Nanobody design against an RRM domain of human hnRNP M

A methionine projects from a helix of the target, an RRM domain of human heterogeneous nuclear ribonucleoprotein M (hnRNP M), toward the face of the starting nanobody. All structures and binding outcomes described here are computed, and none has been measured.

Target sequence: STVFVANLDYKVGWKKLKEVFSMAGVVVRADILEDKDGKSRGIGTVTFEQSIEAVQAISMFNGQLLFDRPMHVKMDER

Starting nanobody: AVQLQASGGGFVQPGGSLRLSCAASGFTYSTIFTGWFRQAPGKEREFVSSISWSGSITNYADSVKGRFTISRDNSKNTVYLQMNSLRAEDTATYYCAKLVITPGGTLEMYWGQGTQVTVSS

Here is the predicted structure of the unmutated complex.
């Protein structure tokens, strides 16, 4: 029950991502994908305990601005 | 100025109950969620519970499910956390937070001052 989050402002770290998404469900893990230099790629994942929590997060957060950038939140279909 | 006032903390014995309140004022922004986080000394702040503005979505950390109940009274701009069957591991400073959409359209998290909950024999 993981969502992909894209178009993140580069200042969004995993802690901010976890804080925000915790409101929609129990976050097991939040990660920011980094390039080879350790810099944010503007992409992260949030893993919820239950799949309904991931659906709630998509419903509530997809298209919402965080640091003035609209987040793209979708289910991890892999 | 926006304010979140958390109250209702105190000292209780294991098995006891407390009700925390989070009263909001000065908010002209659209609230998405109000929630509770807690932080014990030397530990990271952790999520406890949240409720959506409509009340239709509620979430609880596994460690508190079945013991804590979140509720809201929008006419008073207040969210409550009823804590039953308290345990020593519930000892922490409890913080309420609001996730809002600002007039500029962005999500922002606002935090209140903490209220201390101490569970000890």

Numbering is sequential along each chain, not by an antibody scheme. The methionine, target M23, is initially surrounded by binder F33, F37, S50, L99 and M109. Nearby, T106 and L107 of the binder's CDR3 loop follow the target segment from Q64 to F67. Each round mutates the current lead, which at first is the starting nanobody.

1. A97F ranks far worse than the starting design. The alanine, at the base of CDR3, only grazes target M23, and with phenylalanine the complex cannot be modelled reliably. There is probably too little room for a ring.

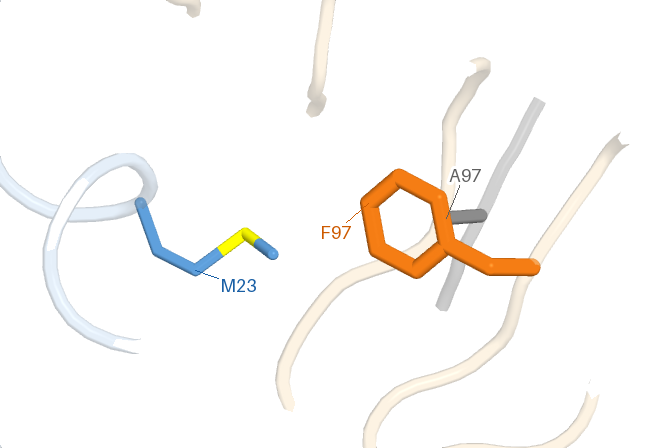
A97F beside target M23, with the old side chain gray, the new one orange and the target blue. These views use one predicted model apiece and draw its polar contacts as dashes; the text counts only contacts that most of the models share.

2. For N59I+I101S+M109E, the predicted effect is strongly negative. Binder M109 lies against target E19, V20 and M23, whereas glutamate keeps only E19, bringing like charges together. Isoleucine at 59 also forfeits hydrogen bonds to the backbone of target M23 and A24. Either change could be costly.

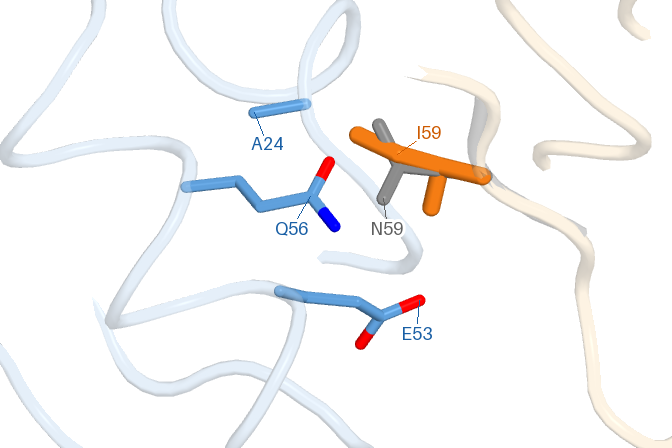
N59I near target A24, E53 and Q56, with the old binder superimposed on the new pose.

3. T34D+I57T+T106S leaves the ranking about unchanged and is not kept. Binder positions 34 and 57 remain at the margin of the interface. Serine at 106 loses threonine's hydrogen bonds to the backbone of target L65 and F67, a loss perhaps offset by new contacts such as binder I32 with target M60.

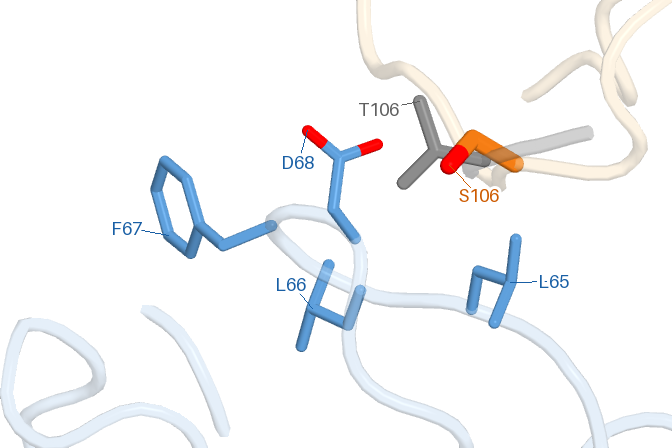
T106S alongside target L65 to D68.

4. I101L+G105N+T106D ranks worse. Leucine gains contact with target Q64, and N105 stays peripheral. Aspartate at 106 hydrogen-bonds to the backbone of target F67 and D68, but sits near the acidic D68 side chain, where repulsion may outweigh those bonds.

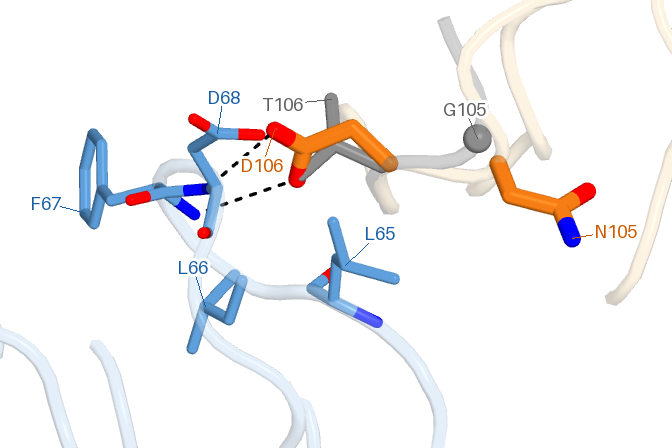
G105N+T106D alongside target L65 to D68.

5. The predicted effect of I101L+G104S+T106H is negative. Histidine exchanges threonine's bonds to the target backbone for a hydrogen bond to D68, while binder F37 loses target M23. Those losses may matter, although I101L, which again reaches target Q64, is shared with round 4 and could contribute to both results.

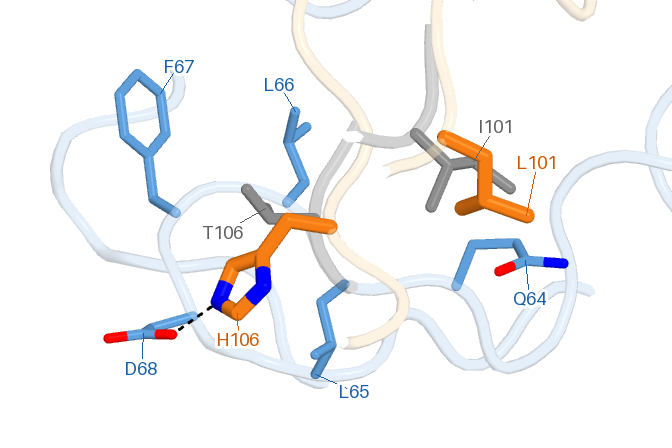
I101L+T106H with target Q64 to D68.

6. F33Y+I57T+T106N ranks better and becomes the current lead. Tyrosine preserves the CDR1 contacts with target M23 and M60, and position 57 stays marginal. Asparagine hydrogen-bonds to the backbone of target F67 and D68 and to the D68 side chain, suggesting that a neutral amide suits this acidic loop. The framework also shifts: binder F47 moves from target S22 onto M23 and G25, and a salt bridge from binder E44 to target K18 replaces that from binder R45 to target E19. This round alone cannot apportion the gain.

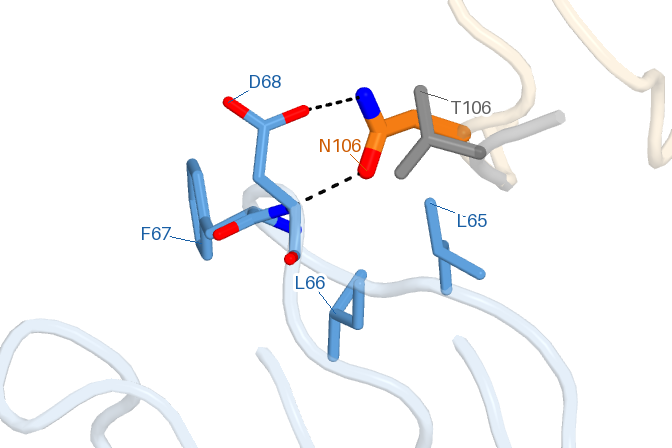
T106N alongside target L65 to D68.

7. Against this new lead, T34I+S50V+G105V ranks worse. The serine at 50, in CDR2, hydrogen-bonds to the backbone of target M23, which a valine side chain cannot do, and binder Y33 also loses M23. Since positions 34 and 105 make little contact, a looser hold on the methionine is the likeliest cause.

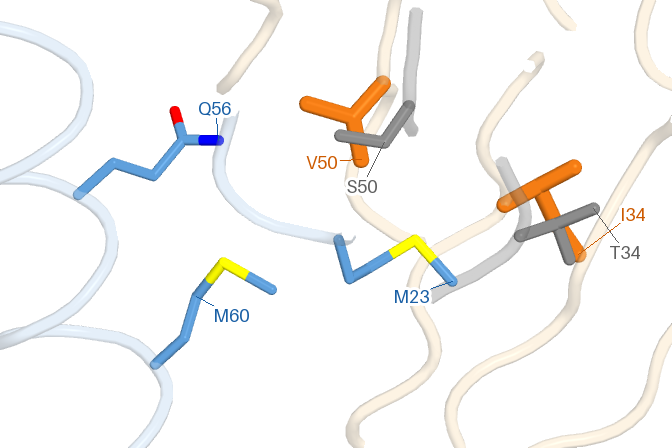
T34I+S50V with target M23, Q56 and M60.

8. N59V is roughly neutral, so the current lead stands. In this background the CDR2 asparagine rests against target Q56, and valine does likewise. The amide appears dispensable for that contact.

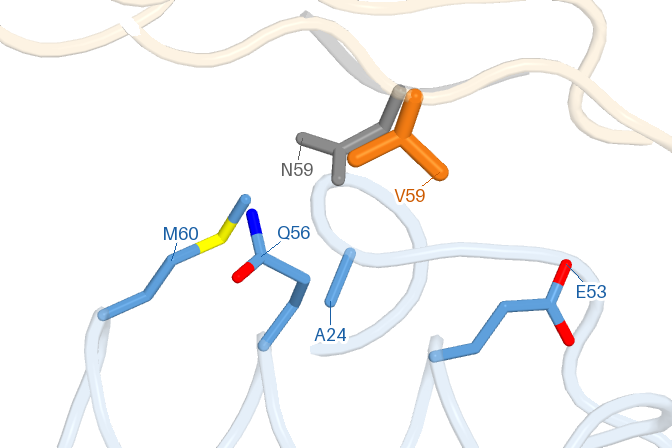
N59V among target A24, E53, Q56 and M60.

9. Y33V+N59T+G104W has a negative predicted effect. Valine at 33 keeps target M23 but falls short of M60, and binder F47 and S50 lose their close fit against M23. Threonine at 59 gains a hydrogen bond to target Q56, while W104 hardly engages. Removal of the aromatic ring is a plausible cause, though it is not isolated.

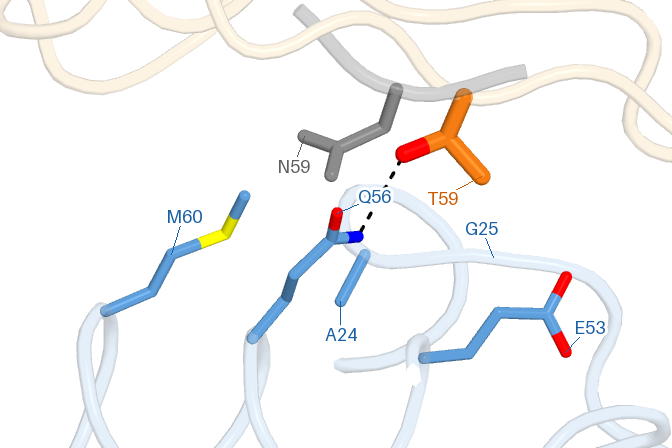
N59T among target A24, G25, E53, Q56 and M60.

10. With L99I+N106V+L107F, the design ranks far worse. In the current lead, both leucines touch target F61, L99 also meets M23, and the L107 backbone pairs with that of target L65. The mutant has no dependable pose, so one can only infer that reshaping this nonpolar surface while removing the N106 amide disrupts the CDR3 fit.

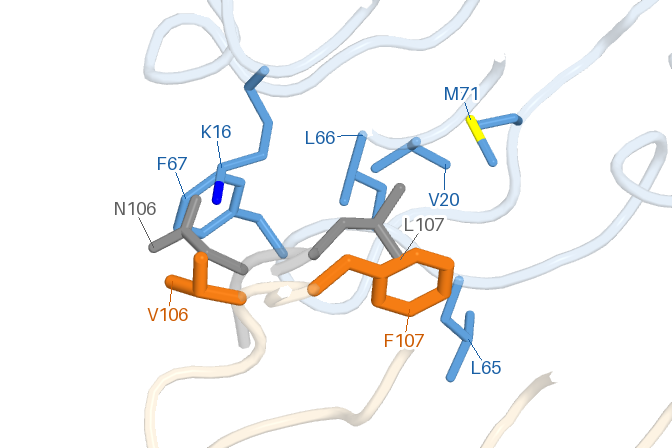
N106V+L107F near target V20, L65, F67 and M71, with the old binder superimposed on the new pose.

11. S50I+K98F+N106R ranks far worse. It replaces two hydrogen-bonding side chains, S50 and N106, with larger ones and introduces a ring near target M23. The binder's placement becomes too uncertain for new contacts to explain the result.

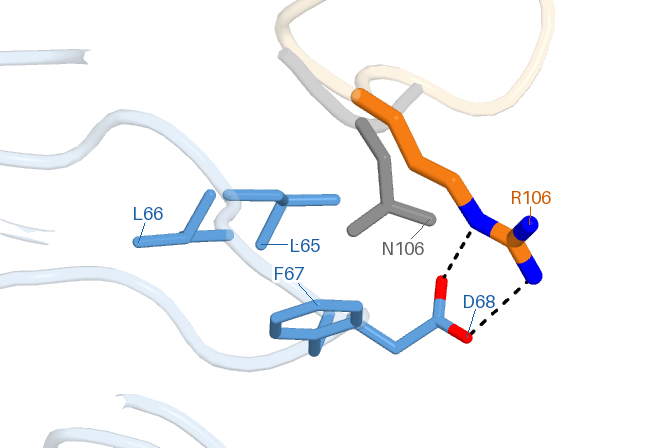
N106R alongside target L65 to D68.

12. A strongly negative predicted effect follows Y33E+L99M+M109V. All three positions keep their target partners, so their contacts explain little. Glutamate does place a charge against nonpolar target M23 and M60, probably at a cost in lost hydration, and binder F47 and S50 no longer fit closely against M23.

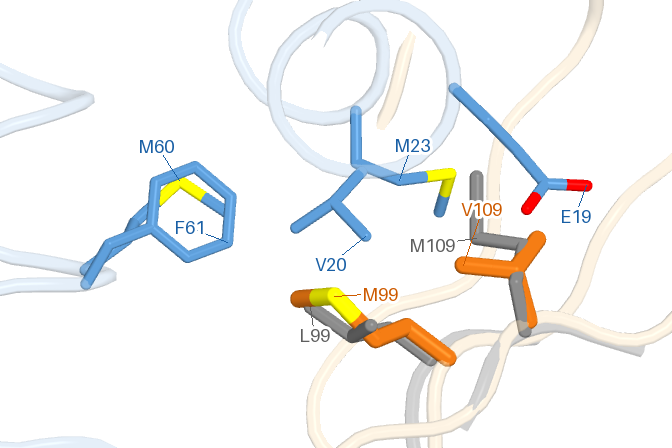
L99M+M109V with target E19, V20, M23, M60 and F61.

13. N106S alone ranks far worse. Serine retains hydrogen bonds to target D68 but loses the one to the F67 backbone, and binder F37 and F47 lose target M23. Asparagine may therefore help set the position of the whole binder. Serine was tolerated in round 3, but there it replaced threonine and came with other mutations.

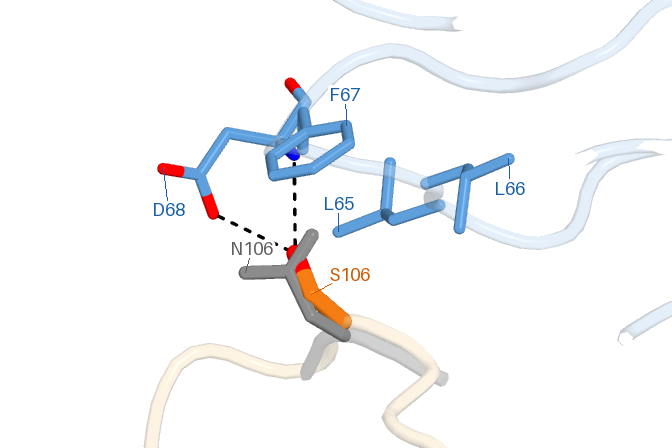
N106S alongside target L65 to D68.

14. The predicted effect of A97M is strongly negative. Methionine makes fuller contact with target M23 than alanine does, but binder F47 slips from target M23 and V26 toward S22. Together with round 1, this suggests that bulk at 97 disturbs the surrounding fit.

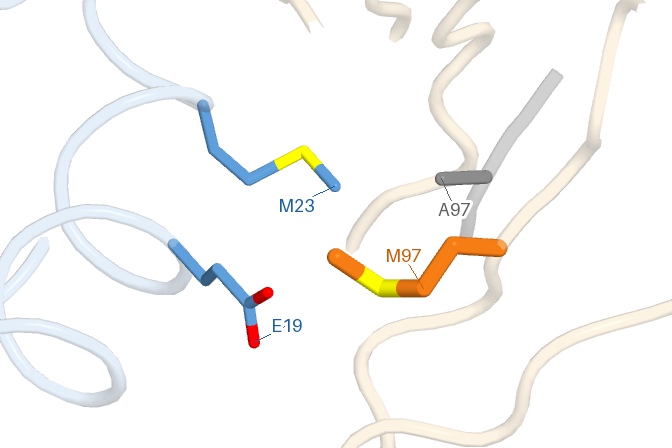
A97M beside target E19 and M23.

15. G35I ranks far worse. This CDR1 glycine lies just within reach of target M23, and the isoleucine variant cannot be placed with confidence. A branched side chain may occupy space that the methionine needs.

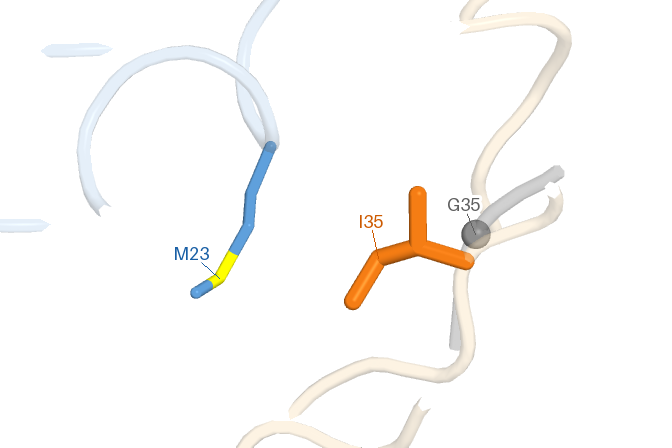
G35I beside target M23.

16. T34D+W53G+G104S has a positive predicted effect, and all three mutations pass into the current lead. Before and after, position 34 only brushes target M23, 104 only brushes target L65, and 53 has no persistent partner. The contacts do not explain the gain.

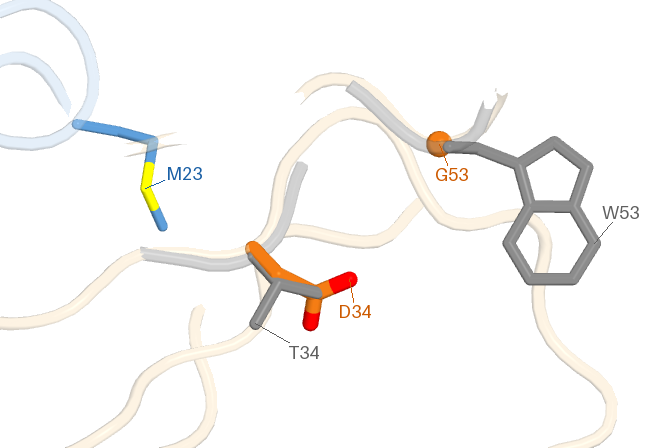
T34D+W53G shown with target M23.

17. I32F ranks better and is carried forward. Isoleucine at this CDR1 position has no stable contact in the preceding lead, whereas phenylalanine reaches target M60, F61 and Q64. The gain belongs to this single mutation, probably because the ring covers more of a largely nonpolar patch.

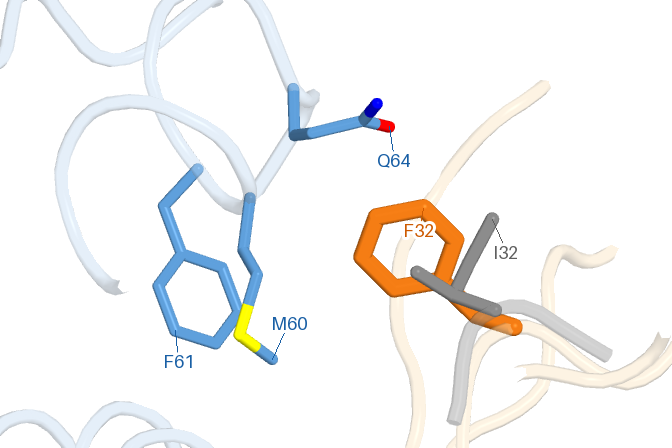
I32F with target M60, F61 and Q64.

18. F32Q+N59S+G105M ranks slightly worse. Glutamine gives up target M60 and F61 and only skims Q64, and binder W111 loses a hydrogen bond to target E19. New hydrogen bonds from binder S59 to target Q56 and from binder K65 to target Q50 may soften the loss.

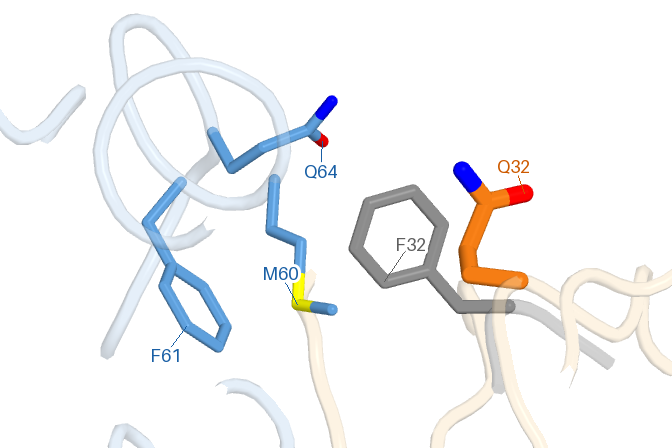
F32Q with target M60, F61 and Q64.

The best design overall is the lead from round 17, carrying I32F+F33Y+T34D+W53G+I57T+G104S+T106N. It ranks far better than the start, and its interface is predicted with confidence.

Final sequence: AVQLQASGGGFVQPGGSLRLSCAASGFTYSTFYDGWFRQAPGKEREFVSSISGSGSTTNYADSVKGRFTISRDNSKNTVYLQMNSLRAEDTATYYCAKLVITPSGNLEMYWGQGTQVTVSS

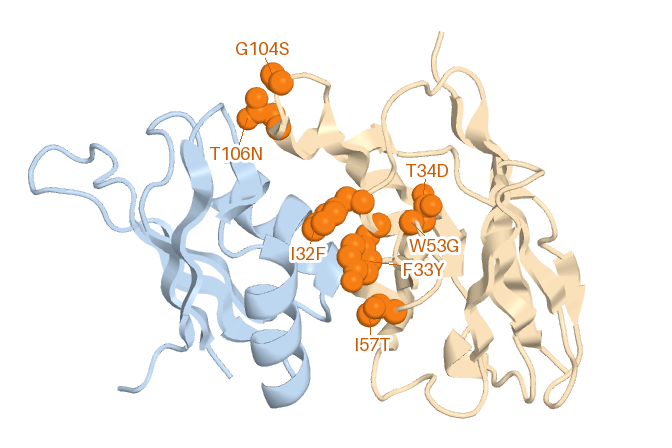
The final complex, with the target pale blue, the binder pale orange and side chains that differ from the start as orange spheres.

The predictions favor a binder that encloses target M23 without crowding it. Binder Y33, F37, F47, L99 and M109 supply aromatic and aliphatic walls, S50 adds a hydrogen bond to the target backbone, and G35 and A97 stay small. An aromatic residue at 32 extends coverage to target M60 and F61. In CDR3, L107 lies against target F61 and pairs with the L65 backbone, while asparagine is the preferred residue among those tried at 106, bonding to target F67 and D68. At the polar rim, binder E44 meets target K18 and binder W111 meets target E19, and position 59 accepts asparagine or valine. The predictions disfavor bulk at 35 or 97 and shortening N106 to serine. Less directly, the combined mutations argue against acidic residues at 33, 106 or 109 and nonpolar replacements for S50.